Seventeen Rounds of Change in a Nanobody against Acyl Carrier ProteinThe target in this example is acyl carrier protein from *Paraburkholderia*, and the binder is a nanobody, a single antibody domain whose residues are numbered here sequentially along the chain.

Target sequence: MIETAVQKAIALQFGLGDASVNLDAPLSEYDADSLDLVELVMTIEDELDIEIPDDEFGDITLGTKLAGLTGRKLVEIATKFKG

Starting binder sequence: QVQLQESGGGLVQAGGSLRLSCAASGSIISRYPMGWYRQAPGKEREFVAGIFRFGVTLYADSVKGRFTISRDNAKNTVYLQMNSLKPEDTAVYYCAVLDLRGPGRGEDRIRGAKYWGQGTQVTVSS

Predicted structure:
């Protein structure tokens, strides 16, 4: 459920259509920027009915692009807040 | 429902500064994309600035370097600091909850606003 929700959110955000999303691929492979991350996180929160604190993404977004952040990491983060 | 109330508008001479405030009620704005639009007489409403989660901000090219958007989540308030004002900045300024949702990728993902304030007039005299 969480993995599927994250896969769907990534597919929607980057226009991947019916293609399977590789959760282990860095989001930078989709040429993601900081606004893409904002939208992606909000989509995941809405799908799972959770609230993820901003500090889960602290150093990842401070003055740098989204290097290394993956869908798998988003699944890990979302799992902490799904009851 | 979010209700937005702008304040801080007025008459100022060119080169001057104003600080607009937008107090929100009915919902906590800390997670919502917030922004400012403006509309001069006879013109379409245009995007001015936006503030998002994770410290992300965006500005229209015409205001970059002169305007600064900020947010005080404890006060549920968004601000627009306007420096080096020009007569061309004369408009009604609207606080807004921005509409970012849409397919695909995009750095220009702002489609408009879900909610608008009532507006505050800014007049810059030459």
């Amino acid at each position: 459920m969480i993995e599927t929700a994250v896969q769907k959110a990534i597919a929607l955000q980057f226009g991947l259509g019916d293609a399977s999303v590789n959760l282990d691929a860095p989001l930078s492979e989709y040429d993601a920027d900081s606004l893409d991350l904002v939208e992606l996180v909000m989509t995941i929160e809405d799908e799972l009915d959770i609230e993820i604190p901003d500090d889960e993404f602290g150093d990842i977004t401070l003055g740098t692009k989204l290097a290394g952040l993956t869908g798998r990491k988003l699944v890990e983060i979302a799992t902490k807040f799904k009851g | 429902q979010v209700q937005l109330q702008e304040s801080g508008g007025g008459l100022v001479q060119a080169g001057g500064s104003l600080r607009l405030s937008c107090a929100a009620s009915g919902s906590i704005i800390s997670r919502y994309p917030m922004g400012w639009y403006r509309q001069a007489p006879g013109k379409e409403r245009e995007f001015v600035a936006g503030i998002f989660r994770f410290g992300v901000t965006l500005y229209a090219d015409s205001v970059k370097g002169r305007f600064t958007i900020s947010r005080d989540n404890a006060k549920n308030t968004v601000y627009l600091q306007m420096n080096s004002l020009k007569p061309e900045d004369t408009a009604v300024y609207y606080c807004a909850v921005l509409d970012l949702r849409g397919p695909g990728r995009g750095e220009d993902r702002i489609r408009g606003a879900k909610y608008w304030g009532q507006g505050t007039q800014v007049t810059v005299s030459s």

The structures and the outcomes below are all computed, not measured: each change in binding reflects how a structure prediction model scored the interface of that variant. The starting binder served as the first template, and each round was compared with the template then in force.

When F52P/R105L was introduced in the first round, what the model showed was far looser predicted binding, so the template stayed as it was. In the template, the binder's Phe52, in the second binding loop (CDR2), packed against target Leu35. Arg105, in the third loop (CDR3), packed on target Asp31 and hydrogen-bonded to its backbone. The variant could not be placed reliably, so its new contacts are unknown. Leu105 has no charge to offer an acidic residue, which may have contributed, but the two mutations were not separated.

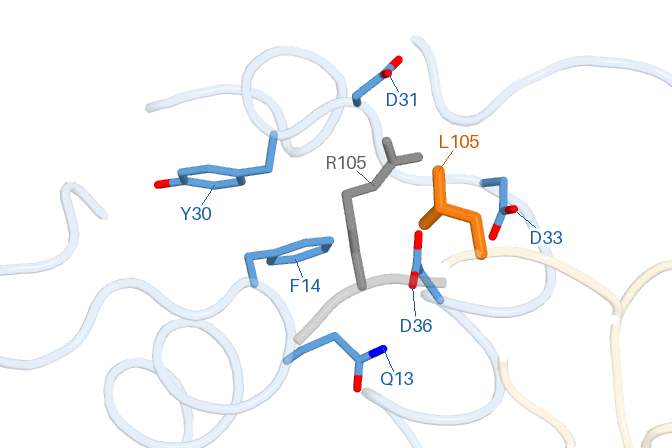
Close-up of R105L, with the variant laid onto the earlier design's pose: the old side chain is gray, the new one orange, and target residues including Asp31, Asp33 and Asp36 are blue. These views use one predicted model apiece and draw its polar contacts as dashes; the text follows the consensus of the predictions, so the two can differ.

Once R31N/F54R/G104Q was introduced, the predicted interaction between binder and target weakened greatly, and the template was kept. Arg31, in the first loop (CDR1), had formed a salt bridge with target Glu51. Phe54 in CDR2 had been buried among target Leu37, Val38, Val41, Asp54, Phe57 and Thr61, while Gly104 in CDR3 only grazed Gln13. No dependable pose emerged for the variant. A charged arginine is a poor match for the largely greasy surroundings of residue 54, a likely though unisolated cause.

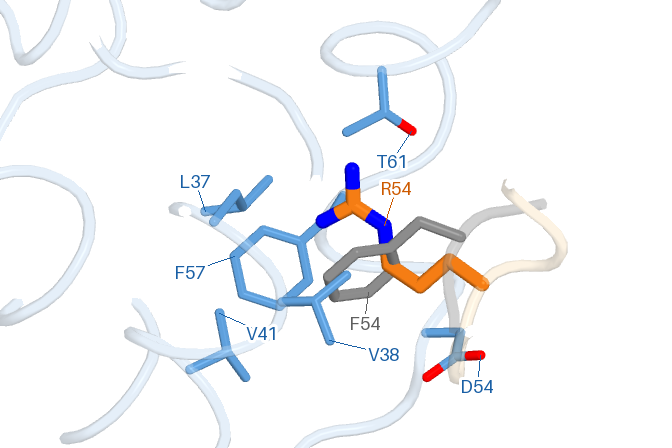
Close-up of F54R, with the variant laid onto the earlier design's pose, showing target residues Leu37, Val38, Val41, Asp54, Phe57 and Thr61.

Predicted binding affinity following R101N/P103Q/G104L, three CDR3 mutations, turned out about the same, and the template did not change. Arg101 had made a salt bridge with target Asp46; Asn101 came only marginally near Glu39. Residue 103 lacked a steady target contact before and after, and Leu104 made slight contact with Gln13 and Asp36. The Asp46 salt bridge was apparently not essential to the prediction.

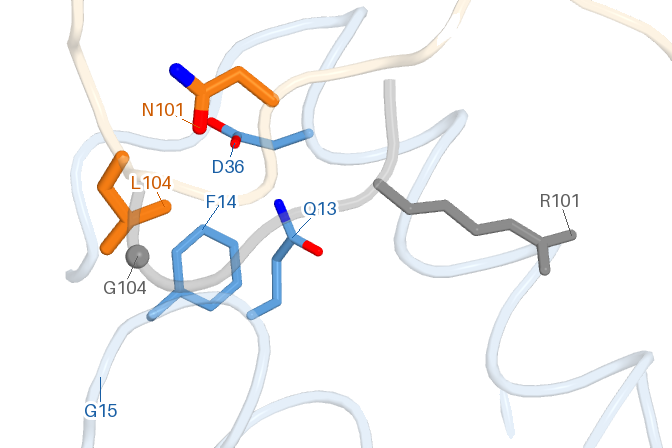
Close-up of G104L and R101N, with the old binder laid onto the new pose, showing target residues Gln13, Phe14, Gly15 and Asp36.

With L58A/R101H/G104A installed, the binder was expected to prove roughly equivalent, so the template carried on unchanged. Leu58 in CDR2 had made only a faint contact with target Leu35, and Ala58 made none that lasted. His101 lost the salt bridge with Asp46, and Ala104 lost the light touch on Gln13. Arg31's salt bridge with Glu51 also disappeared. The level outcome suggests that none of these contacts was carrying much of the predicted binding.

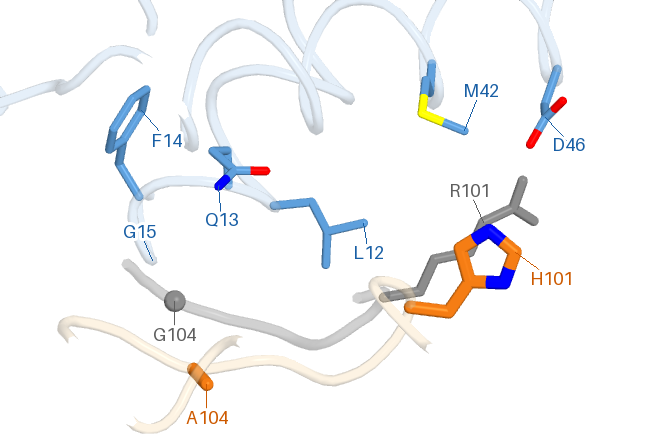
Close-up of R101H and G104A, showing target residues including Leu12, Gln13, Met42 and Asp46.

With the template as the baseline, F54S/R109K was predicted to lower affinity for the target, and it was not adopted. Phe54 filled the greasy site described above, whereas Arg109 in CDR3 packed on target Leu35 and Glu39 and formed a salt bridge with Glu39. The variant's pose was too uncertain to read. Serine is small and polar, so it probably filled the site around residue 54 poorly; lysine keeps the positive charge at 109, but its own effect cannot be told from this pair.

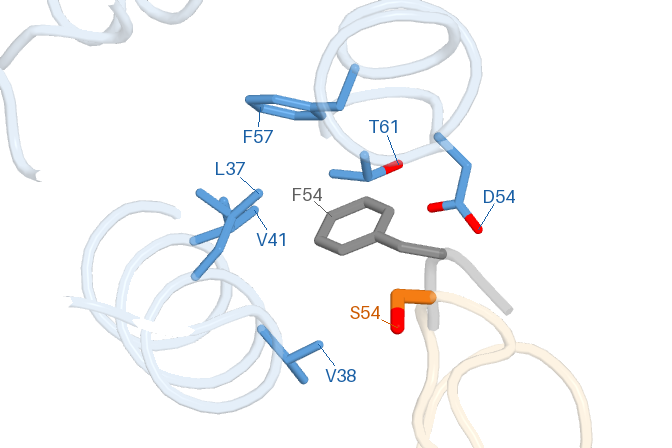
Close-up of F54S, with the variant laid onto the earlier design's pose, showing target residues Leu37, Val38, Val41, Asp54, Phe57 and Thr61.

When L100I/G104N was introduced, the model showed steady predicted binding, and the template remained. Leu100 in CDR3 had packed on target Glu39, a contact that became slight with Ile100. Asn104 gained a hydrogen bond between its backbone and that of Gln13, while Arg31 again lost its salt bridge with Glu51. Gains and losses may have balanced, though the contacts alone do not prove it.

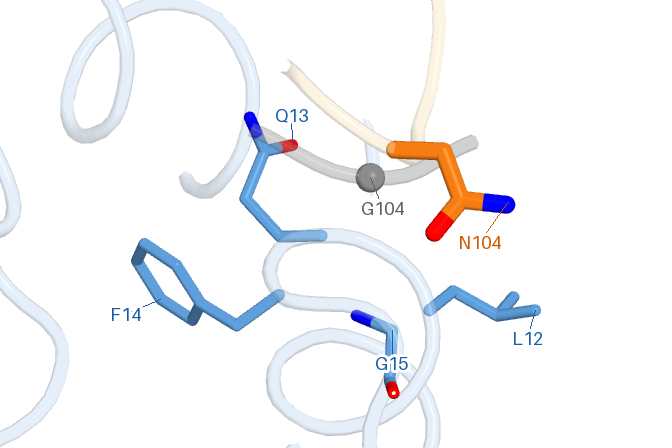
Close-up of G104N, showing target residues Leu12, Gln13, Phe14 and Gly15.

Once R31K/F54L was introduced, the predicted interaction persisted almost unaltered, so the template was retained. Lys31 kept the salt bridge with target Glu51, as its like charge would allow. Leu54 still packed on Leu37, Val38, Asp54 and Phe57, added Ile60, and made a hydrogen bond to Asp54 through its own backbone. Leucine is also hydrophobic, which probably explains why it could stand in for phenylalanine.

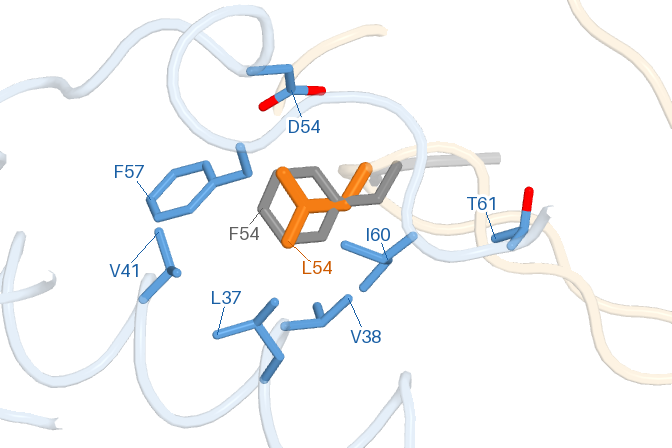
Close-up of F54L, showing target residues including Leu37, Val38, Asp54, Phe57 and Ile60.

Predicted binding affinity following F54Y/G104L/R105G turned out lower, and the template stood. Residue 54 had its hydrophobic site, residue 104 its faint contact with target Gln13, and Arg105 its contacts with Asp31. None could be traced in the variant, which had no trustworthy pose. Tyrosine keeps an aromatic ring but adds a polar hydroxyl, and glycine has no side chain to replace that of Arg105; either change might have hurt.

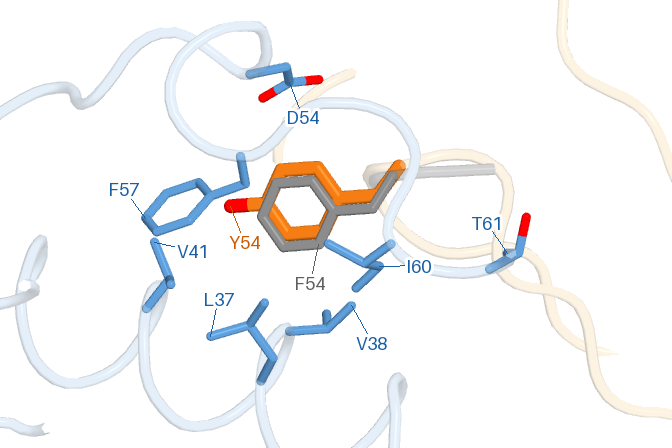
Close-up of F54Y, showing target residues including Leu37, Val38, Val41, Phe57 and Ile60.

With F52L/R53H/R109I installed, the binder was expected to prove far inferior, and the template was left alone. Arg53 in CDR2 had formed salt bridges with target Glu45 and Asp54, packed on Asp54 and hydrogen-bonded to the backbone of Ile52. Phe52 and Arg109 had both packed on Leu35, with Arg109 also paired to Glu39. The variant's contacts could not be resolved. Isoleucine certainly cannot replace the charge of Arg109, but the blame cannot be divided among the three.

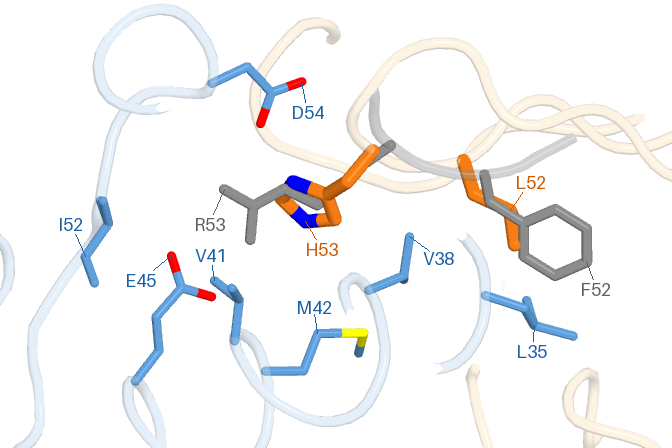
Close-up of R53H and F52L, showing target residues including Leu35, Val38, Glu45, Ile52 and Asp54.

With the template as the baseline, F52I/L100F/R109T was predicted to lower affinity for the target, and it was set aside. Here the pose was readable. Ile52 packed on target Val38 instead of Leu35, and Arg53 also gained packing on Val38. Phe100 reached Leu35, Val38, Glu39 and Met42, more than Leu100 had. Thr109, however, kept only packing on Leu35 and a hydrogen bond to Glu39. Loss of the salt bridge at 109 may have outweighed the added packing.

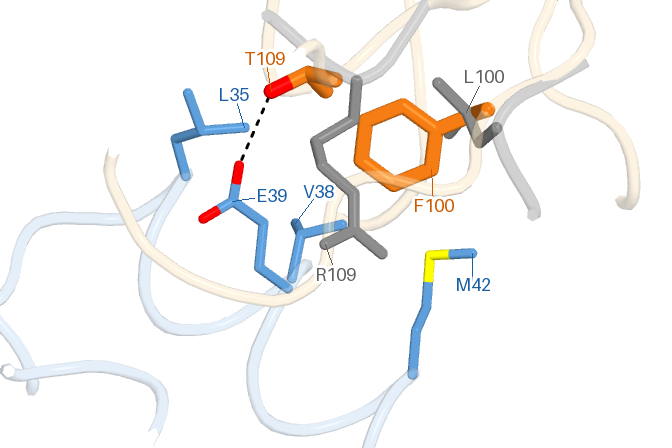
Close-up of R109T and L100F, with the old binder laid onto the new pose, showing target residues Leu35, Val38, Glu39 and Met42.

When F52E/L100Y/R105T was introduced, the model showed much looser predicted binding, and the template held. Phe52 had rested on target Leu35, Leu100 on Glu39, and Arg105 on Asp31. The variant gave no reliable pose. Glu52 placed a negative charge where a hydrophobic ring had met a leucine, a plausible source of trouble, although the other two mutations may have shared in it.

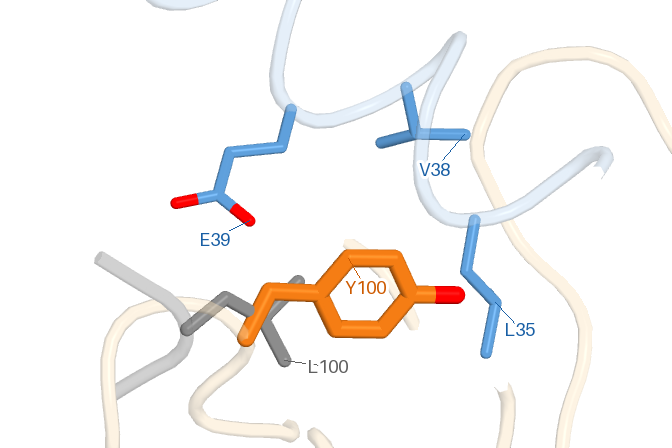
Close-up of L100Y, showing target residues Leu35, Val38 and Glu39.

Once R31Y/R53Y/R105Q was introduced, the predicted interaction weakened greatly, and the template was kept. The three arginines had faced target Glu51, the pair Glu45 and Asp54, and Asp31, respectively. The variant's placement was not dependable. All three mutations removed positive charge facing acidic residues, which probably mattered, but the round does not show which loss was the most costly.

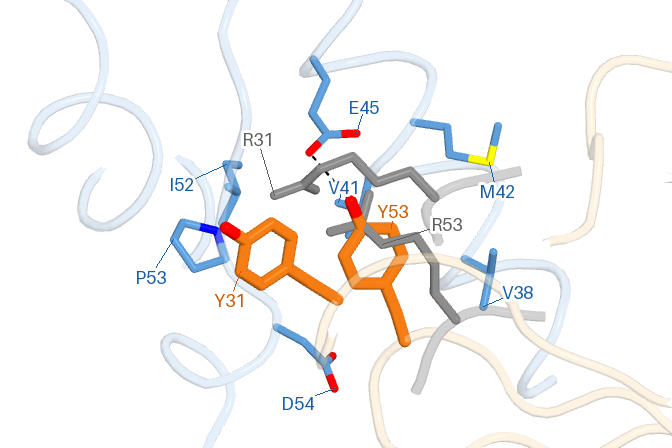
Close-up of R53Y and R31Y, showing target residues including Glu45, Ile52, Pro53 and Asp54.

Predicted binding affinity following R53N/F54V/L100R turned out much lower, so the template went forward untouched. Arg53 had its salt bridges with target Glu45 and Asp54, Phe54 its hydrophobic site, and Leu100 its packing on Glu39. No contact in the variant could be assigned with confidence. Asparagine is uncharged and could not have kept the salt bridges, a likely contributor; Val54 is hydrophobic but smaller than phenylalanine.

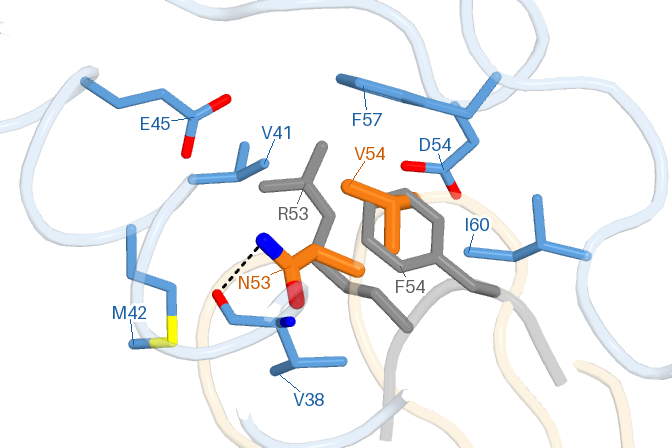
Close-up of F54V and R53N, showing target residues including Val38, Glu45, Asp54 and Phe57.

With Y32E/F54L/G55Y installed, the binder was expected to prove superior, and all three mutations entered the template. Leu54 packed on target Leu37, Val38, Val41 and Phe57, with a hydrogen bond from its backbone to Asp54. Tyr55, replacing a CDR2 glycine that had no steady contact, packed on Asp54 and hydrogen-bonded to Asp55. Residue 32 in CDR1 touched nothing steadily in either form, and Arg31 lost its salt bridge with Glu51. The new contacts of Tyr55 are the likeliest source of the gain, though it was not tested alone.

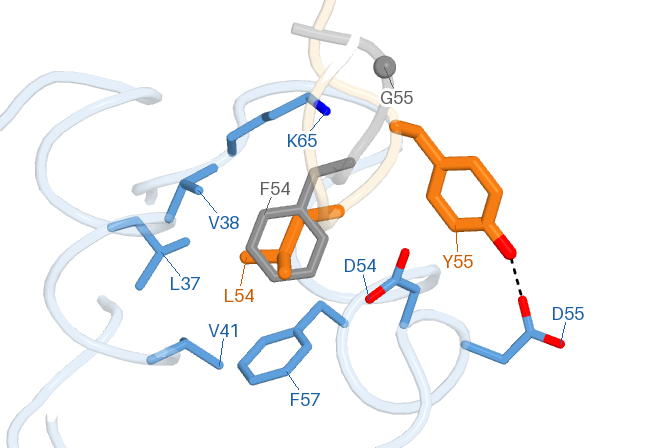
Close-up of F54L and G55Y, showing target residues including Leu37, Val38, Asp54, Asp55 and Phe57.

With this new template as the baseline, L100F/G104P was predicted to raise affinity for the target, and both mutations were carried forward. Phe100 packed on target Leu35, Val38 and Glu39, where Leu100 had met only Glu39. Pro104 lightly touched Leu12, Gln13 and Gly15. Nearby, Pro103 gained packing on Leu12, and Arg105 gained hydrogen bonds with the backbones of Gln13 and Tyr30, while Arg109 lost its packing on Asp36. The larger aromatic side chain at 100 probably helped, but the shares of the two mutations are unknown.

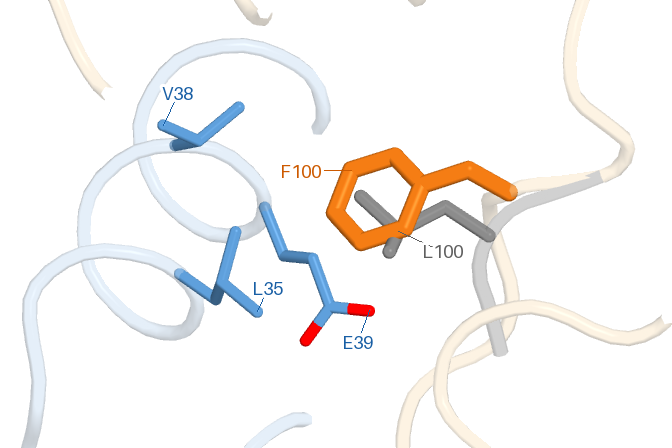
Close-up of L100F, showing target residues Leu35, Val38 and Glu39.

When F100M/R101K/R105K was introduced, the model showed tighter predicted binding, and all three mutations joined the template. Met100 kept only the packing on target Leu35, and Lys101 gave up the contacts Arg101 had made with Met42 and Asp46. Lys105, by contrast, formed salt bridges with both Asp33 and Asp36, where Arg105 had paired with Asp36 alone; it also packed on Phe14 and kept its hydrogen bonds to the backbones of Gln13 and Asp31. The extra charge pairing at 105 is the likeliest reason for the gain, since the other two positions lost contacts.

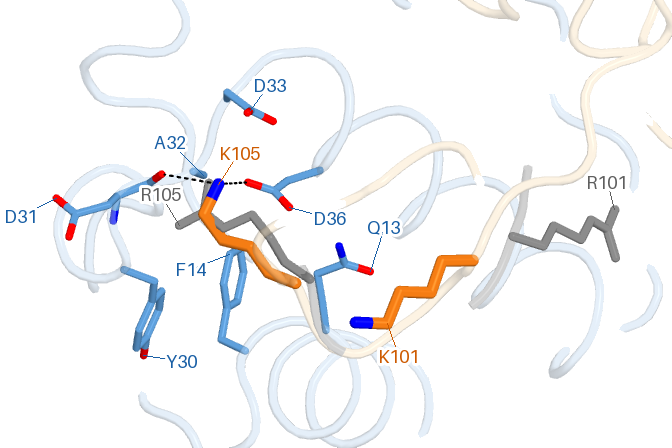
Close-up of R105K and R101K, showing target residues including Gln13, Phe14, Asp31, Asp33 and Asp36.

Once L58V/P103I was introduced, the predicted interaction weakened, and the template was not altered. Val58 packed on target Leu35 more firmly than Leu58 had, but Ile103 lost the packing of Pro103 on Leu12 and Gln13. Lys105 lost its backbone hydrogen bond with Gln13 and its packing on Phe14, and Met100 moved from Leu35 to Glu39. The losses around residue 103 probably outweighed the gain at 58.

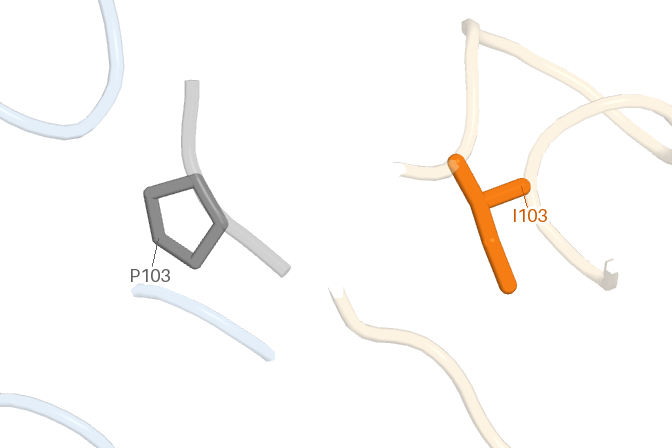
Close-up of P103I, with the old binder laid onto the new pose; no target residue is close enough to be drawn.

The best design was therefore the template that came out of F100M/R101K/R105K, which also carries Y32E, F54L, G55Y and G104P. Its predicted binding was far stronger than that of the starting binder, and its modelled interface was a confident one.

Final binder sequence: QVQLQESGGGLVQAGGSLRLSCAASGSIISREPMGWYRQAPGKEREFVAGIFRLYVTLYADSVKGRFTISRDNAKNTVYLQMNSLKPEDTAVYYCAVLDMKGPPKGEDRIRGAKYWGQGTQVTVSS

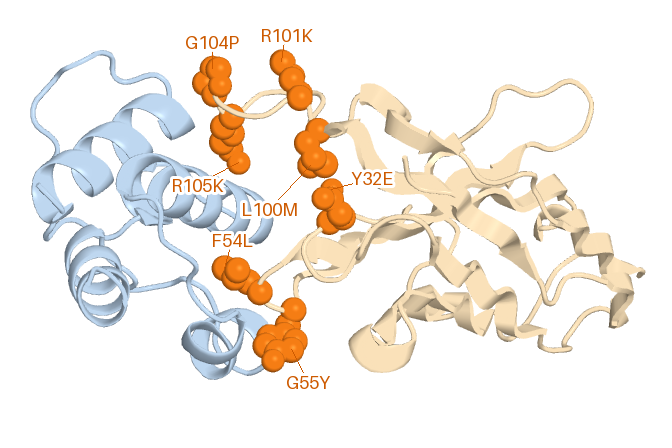
The whole final complex, with the target in pale blue, the binder in pale orange, and the side chains that differ from the start shown as orange spheres.

What the predictions favor for this target is a hydrophobic center ringed by positive charge. In CDR2, residue 54 should be a sizeable, purely hydrophobic side chain: leucine and phenylalanine served, while arginine, serine, tyrosine and valine all appeared in weaker variants. Phe52, on target Leu35 and Val38, and Arg53, facing Glu45 and Asp54, are best left alone, since every replacement tried came with a loss, though always in company with other mutations. Tyrosine at 55 is favored for its contacts with Asp54 and Asp55.

In CDR3, residue 105 should be positively charged, with lysine favored over arginine beside Asp33 and Asp36; leucine, glycine, threonine and glutamine all accompanied losses. Arg109, near Asp33, Asp36 and Glu39, is also best kept. Residue 100 suits an uncharged hydrophobic side chain such as methionine, and Pro103 is worth keeping once it packs on Leu12 and Gln13. Positions 101 and 104 are more forgiving. In CDR1, a positive charge at 31 is the safer choice, although its salt bridge with Glu51 could vanish without a predicted penalty. Above all, avoid putting charge or polarity into the hydrophobic site at 54, or removing positive charge that faces the target's acidic residues.